Researcher: The target is a YdhG-like domain-containing protein from Persicitalea jodogahamensis: MSPDPIKTQAEHPDKYLAELPEDRRVAMEKLRDVLRKNLPAGFIETMNYGMIGYVVPHLLYPPGYHCDPEQPLPFINIASQKNWIAVYHMGLYADEKLIEWFKAEFPKYSRNKLDMGKSCIRFKKTNEIPYELIGDLAGRMSAEEWIAVYEKNLKR

The starting minibinder is: MGKVATEAMELVVRMLNEGKDLEEIVKEAKRFLEENGVKPEDYEEILDVLFLFDGRLFSLLYDKLSR

A model of the two together, with the target as the first chain:
């Protein structure tokens, strides 16, 4: 008998969002909308690791996530965290040209200093999120391109 | 990444290579950060790297820091 049958997430993004304070929920809903509108084909929305996730399904990438192969390959996650709204974008870490483009574009959309780590963009002010830029970012890497970059730069 | 965060990640990697349980790894990483005076607002550096490395450890550590 295989280990546990395929585990399914019980939580949905709608429930996650419904439990947020209004200002956080509104901002997260707008992020969800721009991601849905701009992500190339091949990504699906789910809940993973306590966040709303945008992933490459196992149908398209059977190996899945290297540390947790039963989970599909993550690409972008969004979350309302204690001190900020976070956008985690693994492609920004894994693709030098993409992060250079994003850093160059950010000042065109925001007077705030870009607050990011290796892959996490942080927004402390929920009314100052540059949704158009986040949408443009989401559209700049296809699922096929992400898989190639992931295998080259992150999988090992 | 700061020196303490780098050392915390080295501890995490060492414990993973030793086959330690994920909960134990997160507990020791959190303890290490606290003992070295890392404030909760500064944990984001290691959480960000941890998500790139292992989302399971990220989720467990984030939960412990949120309590």
């Amino acid at each position: 008998m295989s280990p546990d049958p395929i585990k399914t997430q019980a939580e949905h993004p709608d429930k996650y969002l419904a439990e947020l304070p209004e200002d956080r929920r509104v901002a997260m809903e707008k992020l969800r909308d721009v991601l849905r509108k701009n992500l190339p084909a091949g990504f699906i929305e789910t809940m993973n690791y306590g966040m709303i996730g945008y992933v490459v399904p196992h149908l398209l990438y059977p190996p899945g996530y290297h540390c947790d192969p039963e989970q599909p390959l993550p690409f972008i996650n969004i979350a309302s965290q204690k001190n900020w709204i976070a956008v985690y974008h693994m492609g920004l870490y894994a693709d030098e040209k993409l992060i250079e483009w994003f850093k160059a574009e950010f000042p065109k959309y925001s007077r705030n200093k870009l607050d990011m780590g290796k892959s996490c963009i942080r927004f402390k002010k929920t009314n100052e999120i540059p949704y158009e830029l986040i949408g443009d970012l989401a559209g700049r890497m296809s699922a096929e391109e992400w898989i190639a970059v992931y295998e080259k730069n992150l999988k090992r | 990444m700061g020196k303490v965060a780098t050392e915390a990640m080295e501890l995490v990697v060492r414990m993973l290579n030793e086959g330690k349980d994920l909960e134990e790894i997160v507990k020791e990483a959190k303890r290490f950060l606290e003992e070295n005076g890392v404030k909760p607002e500064d944990y984001e550096e290691i959480l960000d790297v941890l998500f790139l490395f292992d989302g399971r450890l990220f989720s467990l550590l984030y939960d412990k820091l949120s309590r």

Where do they meet?

Modeller: The binder's third and fourth helices lie against target residues including Tyr49, Tyr88 and Met90, and the stretch from Gly117 to Arg122. All structures and binding outcomes here come from computer prediction, not measurement.

Researcher: Does binding change with valine in place of the binder's Phe53 and isoleucine in place of Tyr62?

Modeller: Predicted binding weakens. Phe53's backbone hydrogen-bonds to the target's His66, and Tyr62 rests against its Gln81. The candidate has no reliable placement, and the mutations' effects cannot be separated.

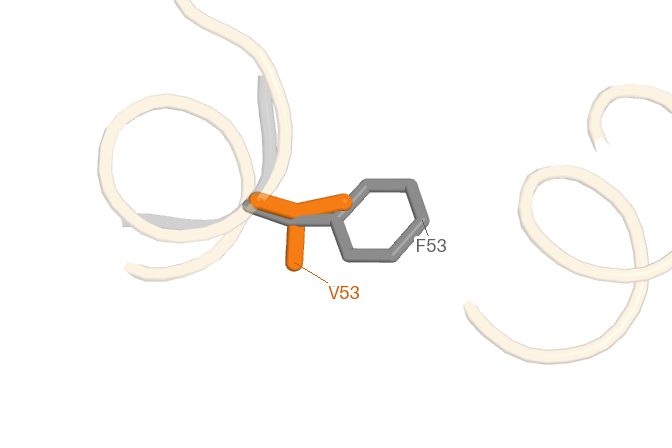
Valine in place of Phe53, with the old side chain gray and the new orange; target residues, otherwise blue, are too distant to appear. These views use one predicted model apiece and draw its polar contacts as dashes; the discussion ignores those that don't recur across predictions.

Researcher: Is affinity lost with tryptophan in place of Phe51, methionine in place of Asp54 and threonine in place of Ser59?

Modeller: Yes, it is predicted to fall. Phe51 nestles among the target's Tyr49, Met51, Asn77, Tyr88 and Met90, while Asp54 meets target Cys67 and Ser59 meets Tyr49. Tryptophan may be too bulky, but the new arrangement is uncertain.

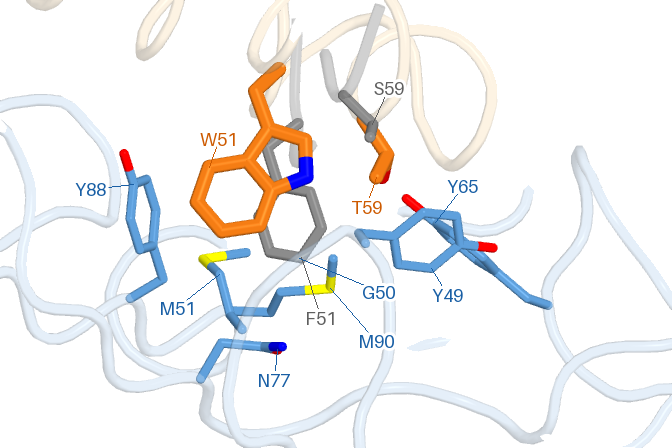
Tryptophan 51 and threonine 59, overlaid on the earlier pose near target Tyr49, Tyr88 and Met90.

Researcher: Good or bad for binding: methionine in place of both Asp48 and Asp54?

Modeller: Bad, the prediction says, with no clear binding position. Asp48 hydrogen-bonds to the target's backbone from Lys118 to Cys120, and to Ser119's side chain. Methionine cannot reproduce that network, though the other mutation may also contribute.

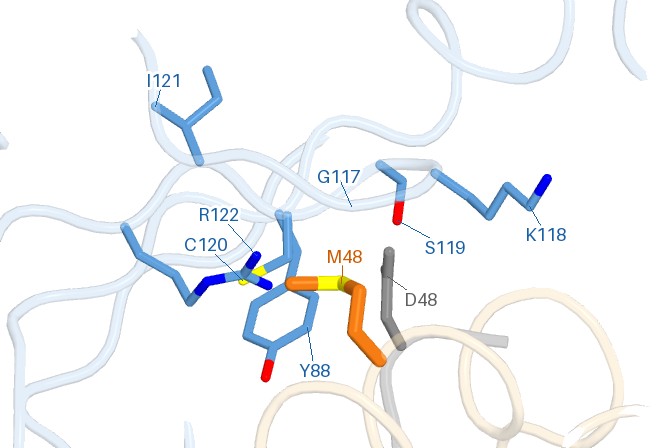
Methionine in place of Asp48, overlaid on the earlier pose beside target Lys118, Ser119 and Cys120.

Researcher: Characterise tryptophan in place of Phe51 with glutamine in place of Tyr62.

Modeller: Unfavourable: modelled binding suffers and the docking is unsettled. Both original rings lie against the target. Tryptophan recurring suggests crowding at 51, but losing Tyr62's contact with target Gln81 could also matter.

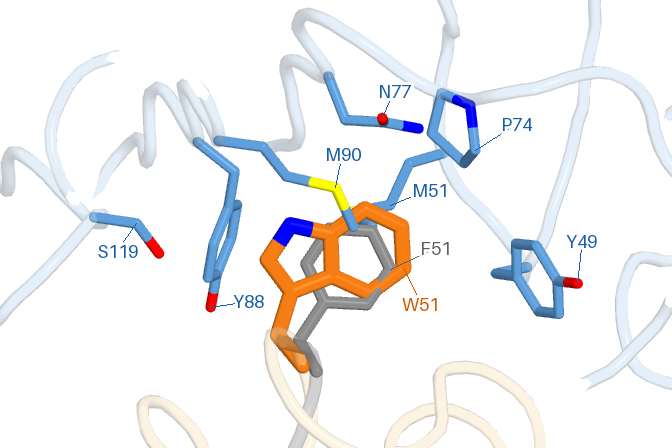
Tryptophan in place of Phe51 among target Tyr49, Met51, Tyr88 and Met90.

Researcher: Does the binder attach better with lysine in place of Glu44 and Leu52, alanine in place of Asp48 and valine in place of Phe51?

Modeller: No, it is expected to attach less well, and finds no convincing position. The mutations remove Glu44's salt bridge to target Arg122, Asp48's side-chain hydrogen bonds and Phe51's ring. They also put a charge where Leu52 meets target Met90 and Tyr93. Any could be responsible.

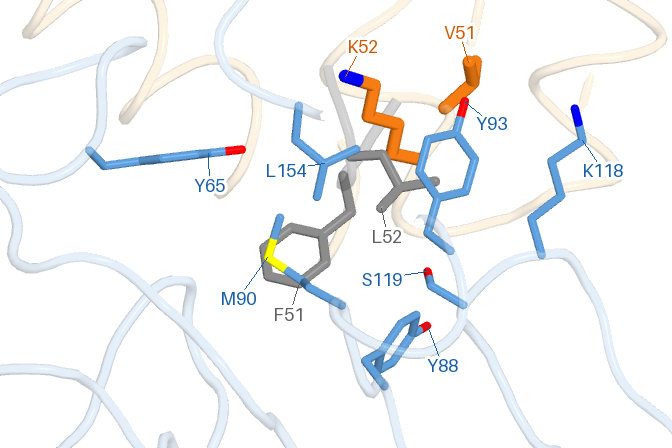
Lysine 52 and valine 51 near target Tyr88, Met90 and Tyr93.

Researcher: Tell me whether serine in place of Asp48 and glutamate in place of Val49 affect binding.

Modeller: They seem to: predicted binding improves, making this the best design so far. Ser48 gives up aspartate's network but hydrogen-bonds to target Arg122 and touches Tyr88. Where valine only leaned on target Lys118, Glu49 bonds to its backbone and forms a salt bridge with Arg122, plausibly suiting this basic patch. The binder's Glu44 gains contacts with target Gln81 and Lys82, while Phe53 loses its hydrogen bond.

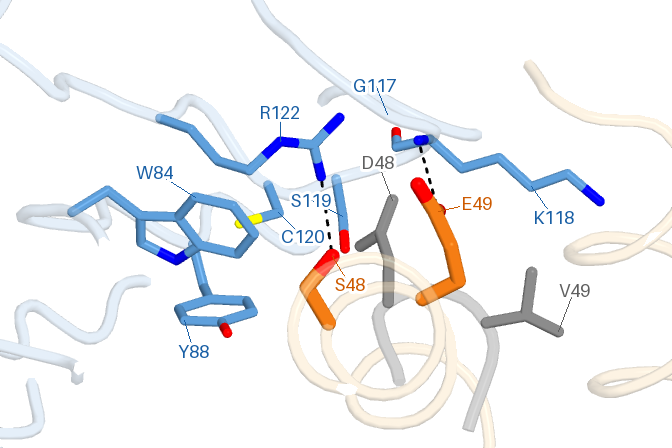
Serine 48 and glutamate 49 beside target Tyr88, Lys118 and Arg122.

Researcher: Does affinity drop with glutamine in place of Glu41, methionine in place of Glu44, histidine in place of Phe53 and leucine in place of Arg67?

Modeller: Yes, computed affinity drops, and no dependable complex emerges. Glu44 hydrogen-bonds to the target's Lys82 and Asn83, so losing its carboxylate is a plausible cause. Glu41 bonds through its backbone, and the other two only graze the target.

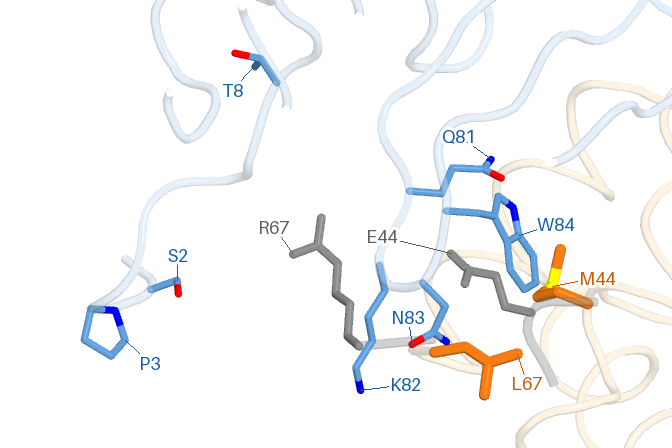
Methionine 44 and leucine 67, with target Gln81, Lys82, Asn83 and Trp84.

Researcher: Good or bad: valine in place of Phe53, alone?

Modeller: Good, by the prediction, and it is carried forward. Phenylalanine brushes the target's Tyr65, Cys67 and Lys118; valine brushes only Cys67. The binder's Arg56 gains contact with target Tyr49, so shedding the ring may let the neighbouring helix settle. The first candidate also had this valine, but with isoleucine at 62 and different residues at 48 and 49.

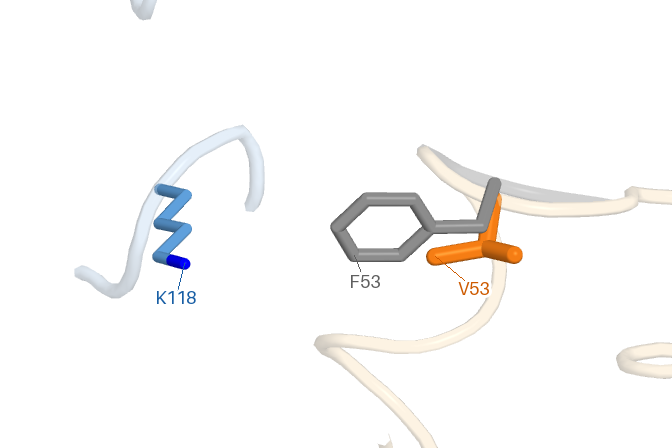
Valine in place of Phe53 near target Lys118.

Researcher: What is the effect of aspartate in place of Arg56, arginine in place of Phe58 and glutamate in place of Ser66?

Modeller: Unfavourable: predicted binding suffers, and the binder sits differently. Arg56's contacts with target Tyr49, Cys67 and Asp68 vanish, and Glu66 holds nothing steadily. Phe58 lies against target Met51 and Tyr88, whereas Arg58 ends up near the target's Lys118, where like charges probably repel.

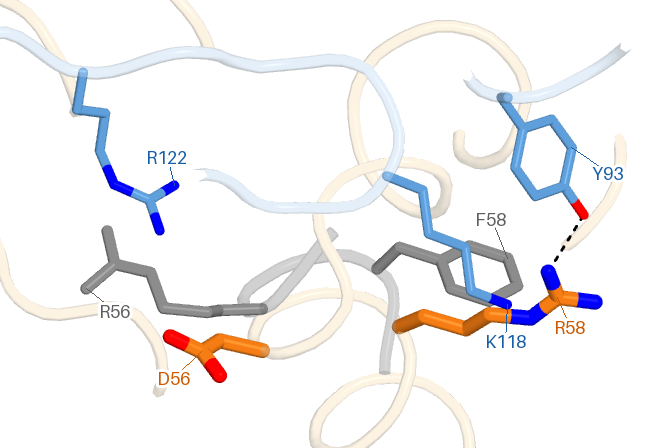
Arginine 58 and aspartate 56, with the old binder overlaid on the new pose, and target Tyr93, Lys118 and Arg122.

Researcher: Is attachment better with glutamine in place of Glu45, tryptophan in place of Phe51, asparagine in place of Ser59 and aspartate in place of Ser66?

Modeller: No, it is predicted to be far weaker, with no trustworthy placement. Glu45 rests on target Trp84, Ser59 on Tyr49, and Ser66 skims Lys82. Tryptophan again replaces the closely surrounded Phe51, which fits the crowding idea without proving it.

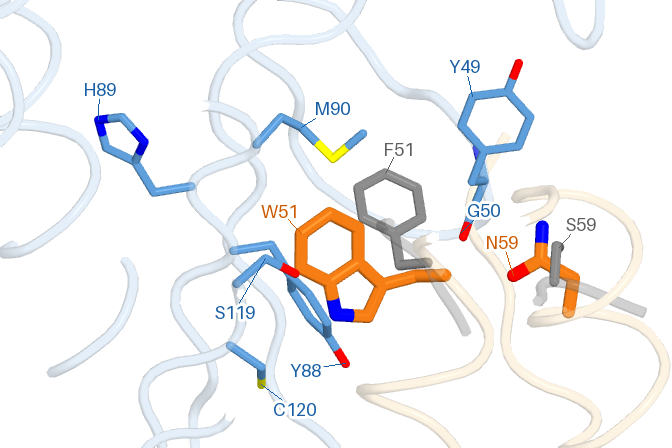
Tryptophan 51 and asparagine 59, overlaid on the earlier pose near target Tyr49, Tyr88 and Met90.

Researcher: Does binding change with aspartate in place of Ser48, proline in place of Leu52 and isoleucine in place of Gly55?

Modeller: Modelled binding improves, giving a new best design so far. Ile55 keeps glycine's backbone bond to target Tyr65 and adds a side chain against Tyr49, Tyr65, Pro74 and Met90, apparently filling a hydrophobic space. Asp48 hydrogen-bonds to target Tyr88 and forms a salt bridge with Arg122, which the binder's Glu49 relinquishes. Pro52 retains target Tyr93 and Ser119 but loses Met90 and Leu154. No one mutation can take the credit.

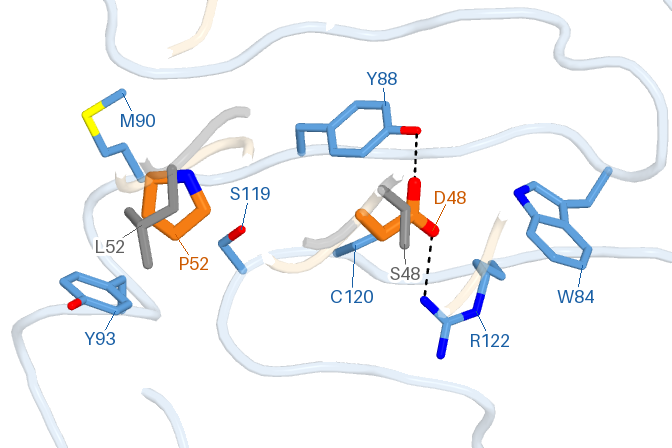
Aspartate 48 and proline 52 near target Tyr88, Tyr93, Ser119 and Arg122.

Researcher: Is affinity lost with leucine in place of Glu45, Pro52 and Ser59?

Modeller: Yes, a large loss is predicted, and the complex is poorly defined. Glu45's salt bridge to target Arg122 goes, as does Ser59's hydrogen bond to the backbone of target Tyr49. Earlier designs accommodate Leu52, so those polar losses are likelier causes, unless leucine now competes with Ile55 for room.

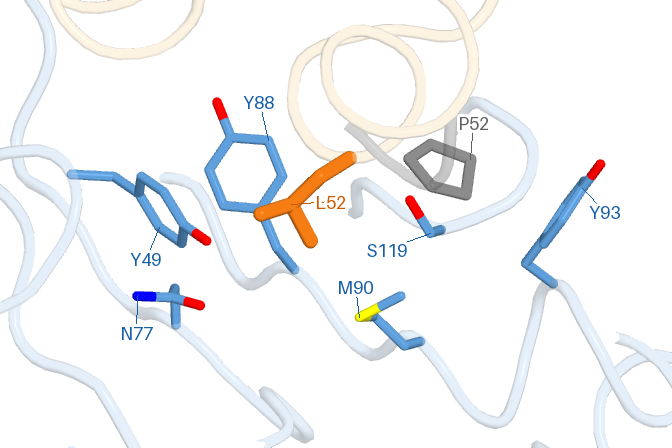
Leucine in place of Pro52 near target Met90, Tyr93 and Ser119.

Researcher: Good or bad: phenylalanine in place of Ala8, aspartate in place of Asn17, methionine in place of Tyr62 and asparagine in place of Ser66?

Modeller: Good, according to the prediction, so all four are kept. The contacts don't explain it. Positions 8 and 17, in the first helix, make no lasting target contact, Met62 meets target Gln81 as tyrosine does, and Asn66 still only skims target Lys82.

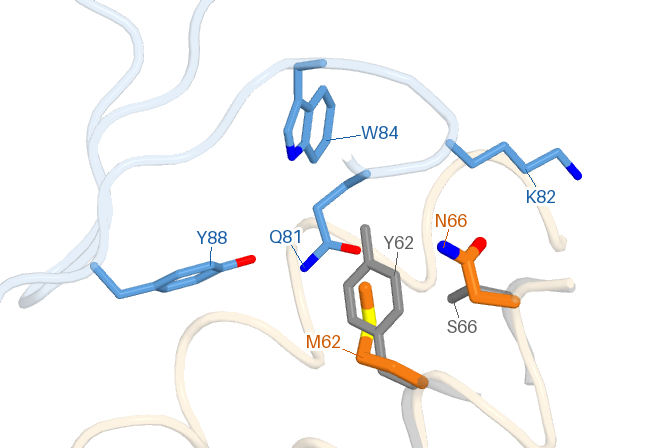
Methionine 62 and asparagine 66 near target Gln81 and Lys82.

Researcher: Characterise lysine in place of Glu44 and Arg67, with glutamine in place of Glu49 and Asp63.

Modeller: Strongly unfavourable: computed binding suffers badly, leaving no credible placement. Glu44 bonds to the backbone of target Lys82 and Asn83, and Glu49 to that of Lys118; the other two contribute little contact. Removing acids and adding positive charge beside these lysines probably hurts.

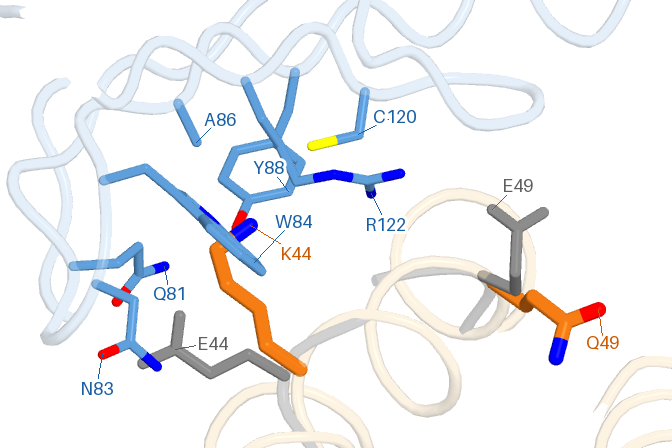
Lysine 44 and glutamine 49, overlaid on the earlier pose near target Asn83, Trp84 and Arg122.

Researcher: Does it attach better with alanine in place of Val12 and proline in place of Asp21?

Modeller: No, predicted attachment is about as before, and neither is kept. Neither position holds the target, before or after. New bonds from binder Asp17 to target Arg156 and binder Arg67 to target Lys82 bring no evident gain.

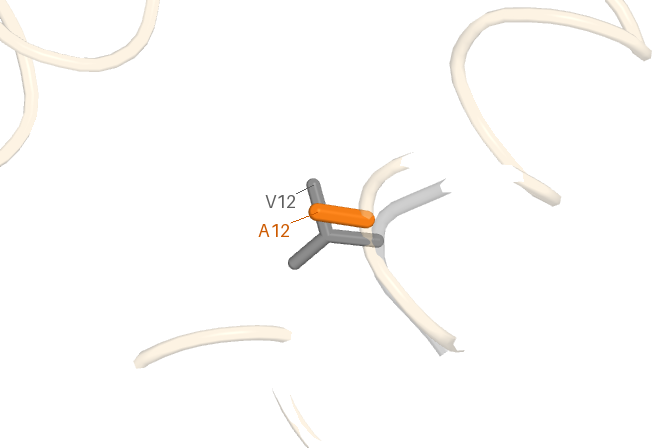
Alanine in place of Val12, with no target residue close enough to draw.

Researcher: Tell me whether aspartate in place of Glu45 and leucine in place of Phe58 affect binding.

Modeller: They don't appear to in the prediction, so the best design so far stands. Asp45 preserves the salt bridge to target Arg122 without sitting close to the like-charged Asp115. Leu58 keeps target Tyr88 but loses Met51. Conserving charge and hydrophobicity may suffice, or small effects may cancel.

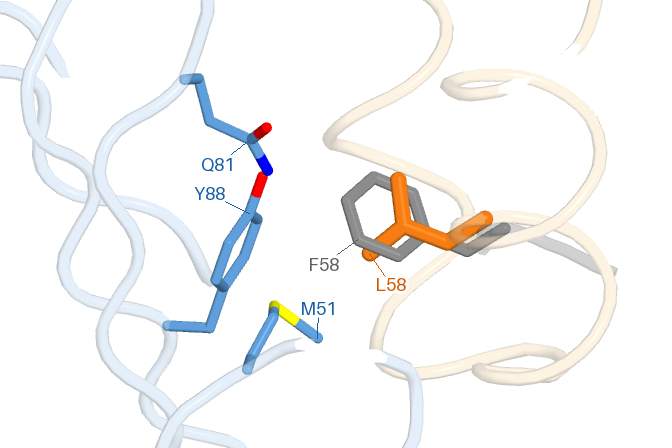
Leucine in place of Phe58 near target Met51, Gln81 and Tyr88.

Researcher: Does the candidate with lysine in place of Asn36 lose affinity?

Modeller: No, predicted affinity is preserved, but the mutation is not adopted. Neither residue at this second-helix position engages the target.

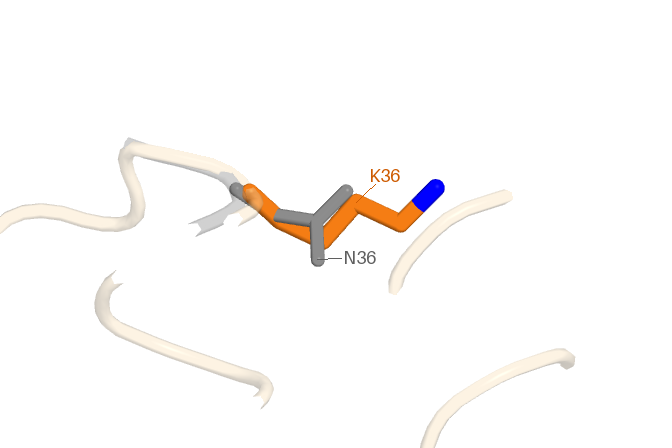
Lysine in place of Asn36, with no target residue nearby.

Researcher: Good or bad: alanine in place of Val26?

Modeller: Neither, as modelled, and valine stays. This second-helix position has no sustained target contact with either side chain.

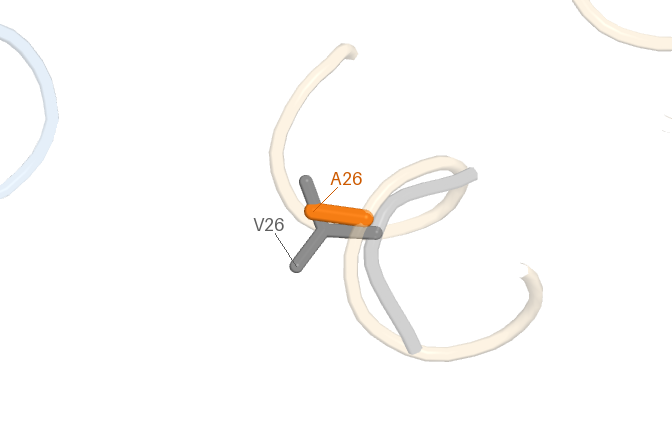
Alanine in place of Val26, with no target residue in range.

Researcher: Which design is best overall?

Modeller: The one carrying Phe8, Asp17, Glu49, Pro52, Val53, Ile55, Met62 and Asn66, with Asp48 restored. It is predicted to bind far better than the start, through a confidently modelled interface: MGKVATEFMELVVRMLDEGKDLEEIVKEAKRFLEENGVKPEDYEEILDELFPVDIRLFSLLMDKLNR

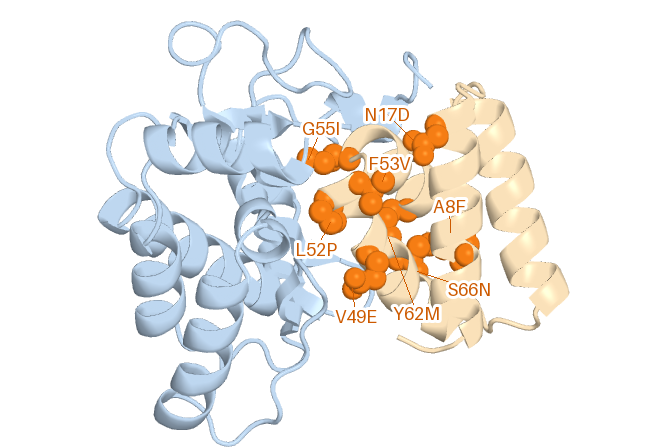
The final complex, with the target pale blue, the binder pale orange and side chains differing from the start as orange spheres.

Researcher: What does this target want from a binder?

Modeller: The predictions favour an acidic third helix: Glu44 for the target's Lys82 and Asn83 backbone, acids at 45 and 48 for Arg122, and Glu49 for Lys118. Serine also serves at 48 alongside Glu49.

They favour hydrophobic packing beside it: Phe51 against the target's Tyr88 and Met90, Pro52 against Tyr93, Ile55 among Tyr49, Tyr65 and Pro74, and phenylalanine or leucine at 58. At the edges, they favour Arg56 by the target's Cys67 and Asp68, a small hydrogen-bonding Ser59 by Tyr49, Met62 by Gln81, and valine over phenylalanine at 53.

They disfavour candidates with tryptophan at 51, without Glu44, or with charges such as Lys52 or Arg58 in the hydrophobic patch, although each of these comes with other mutations.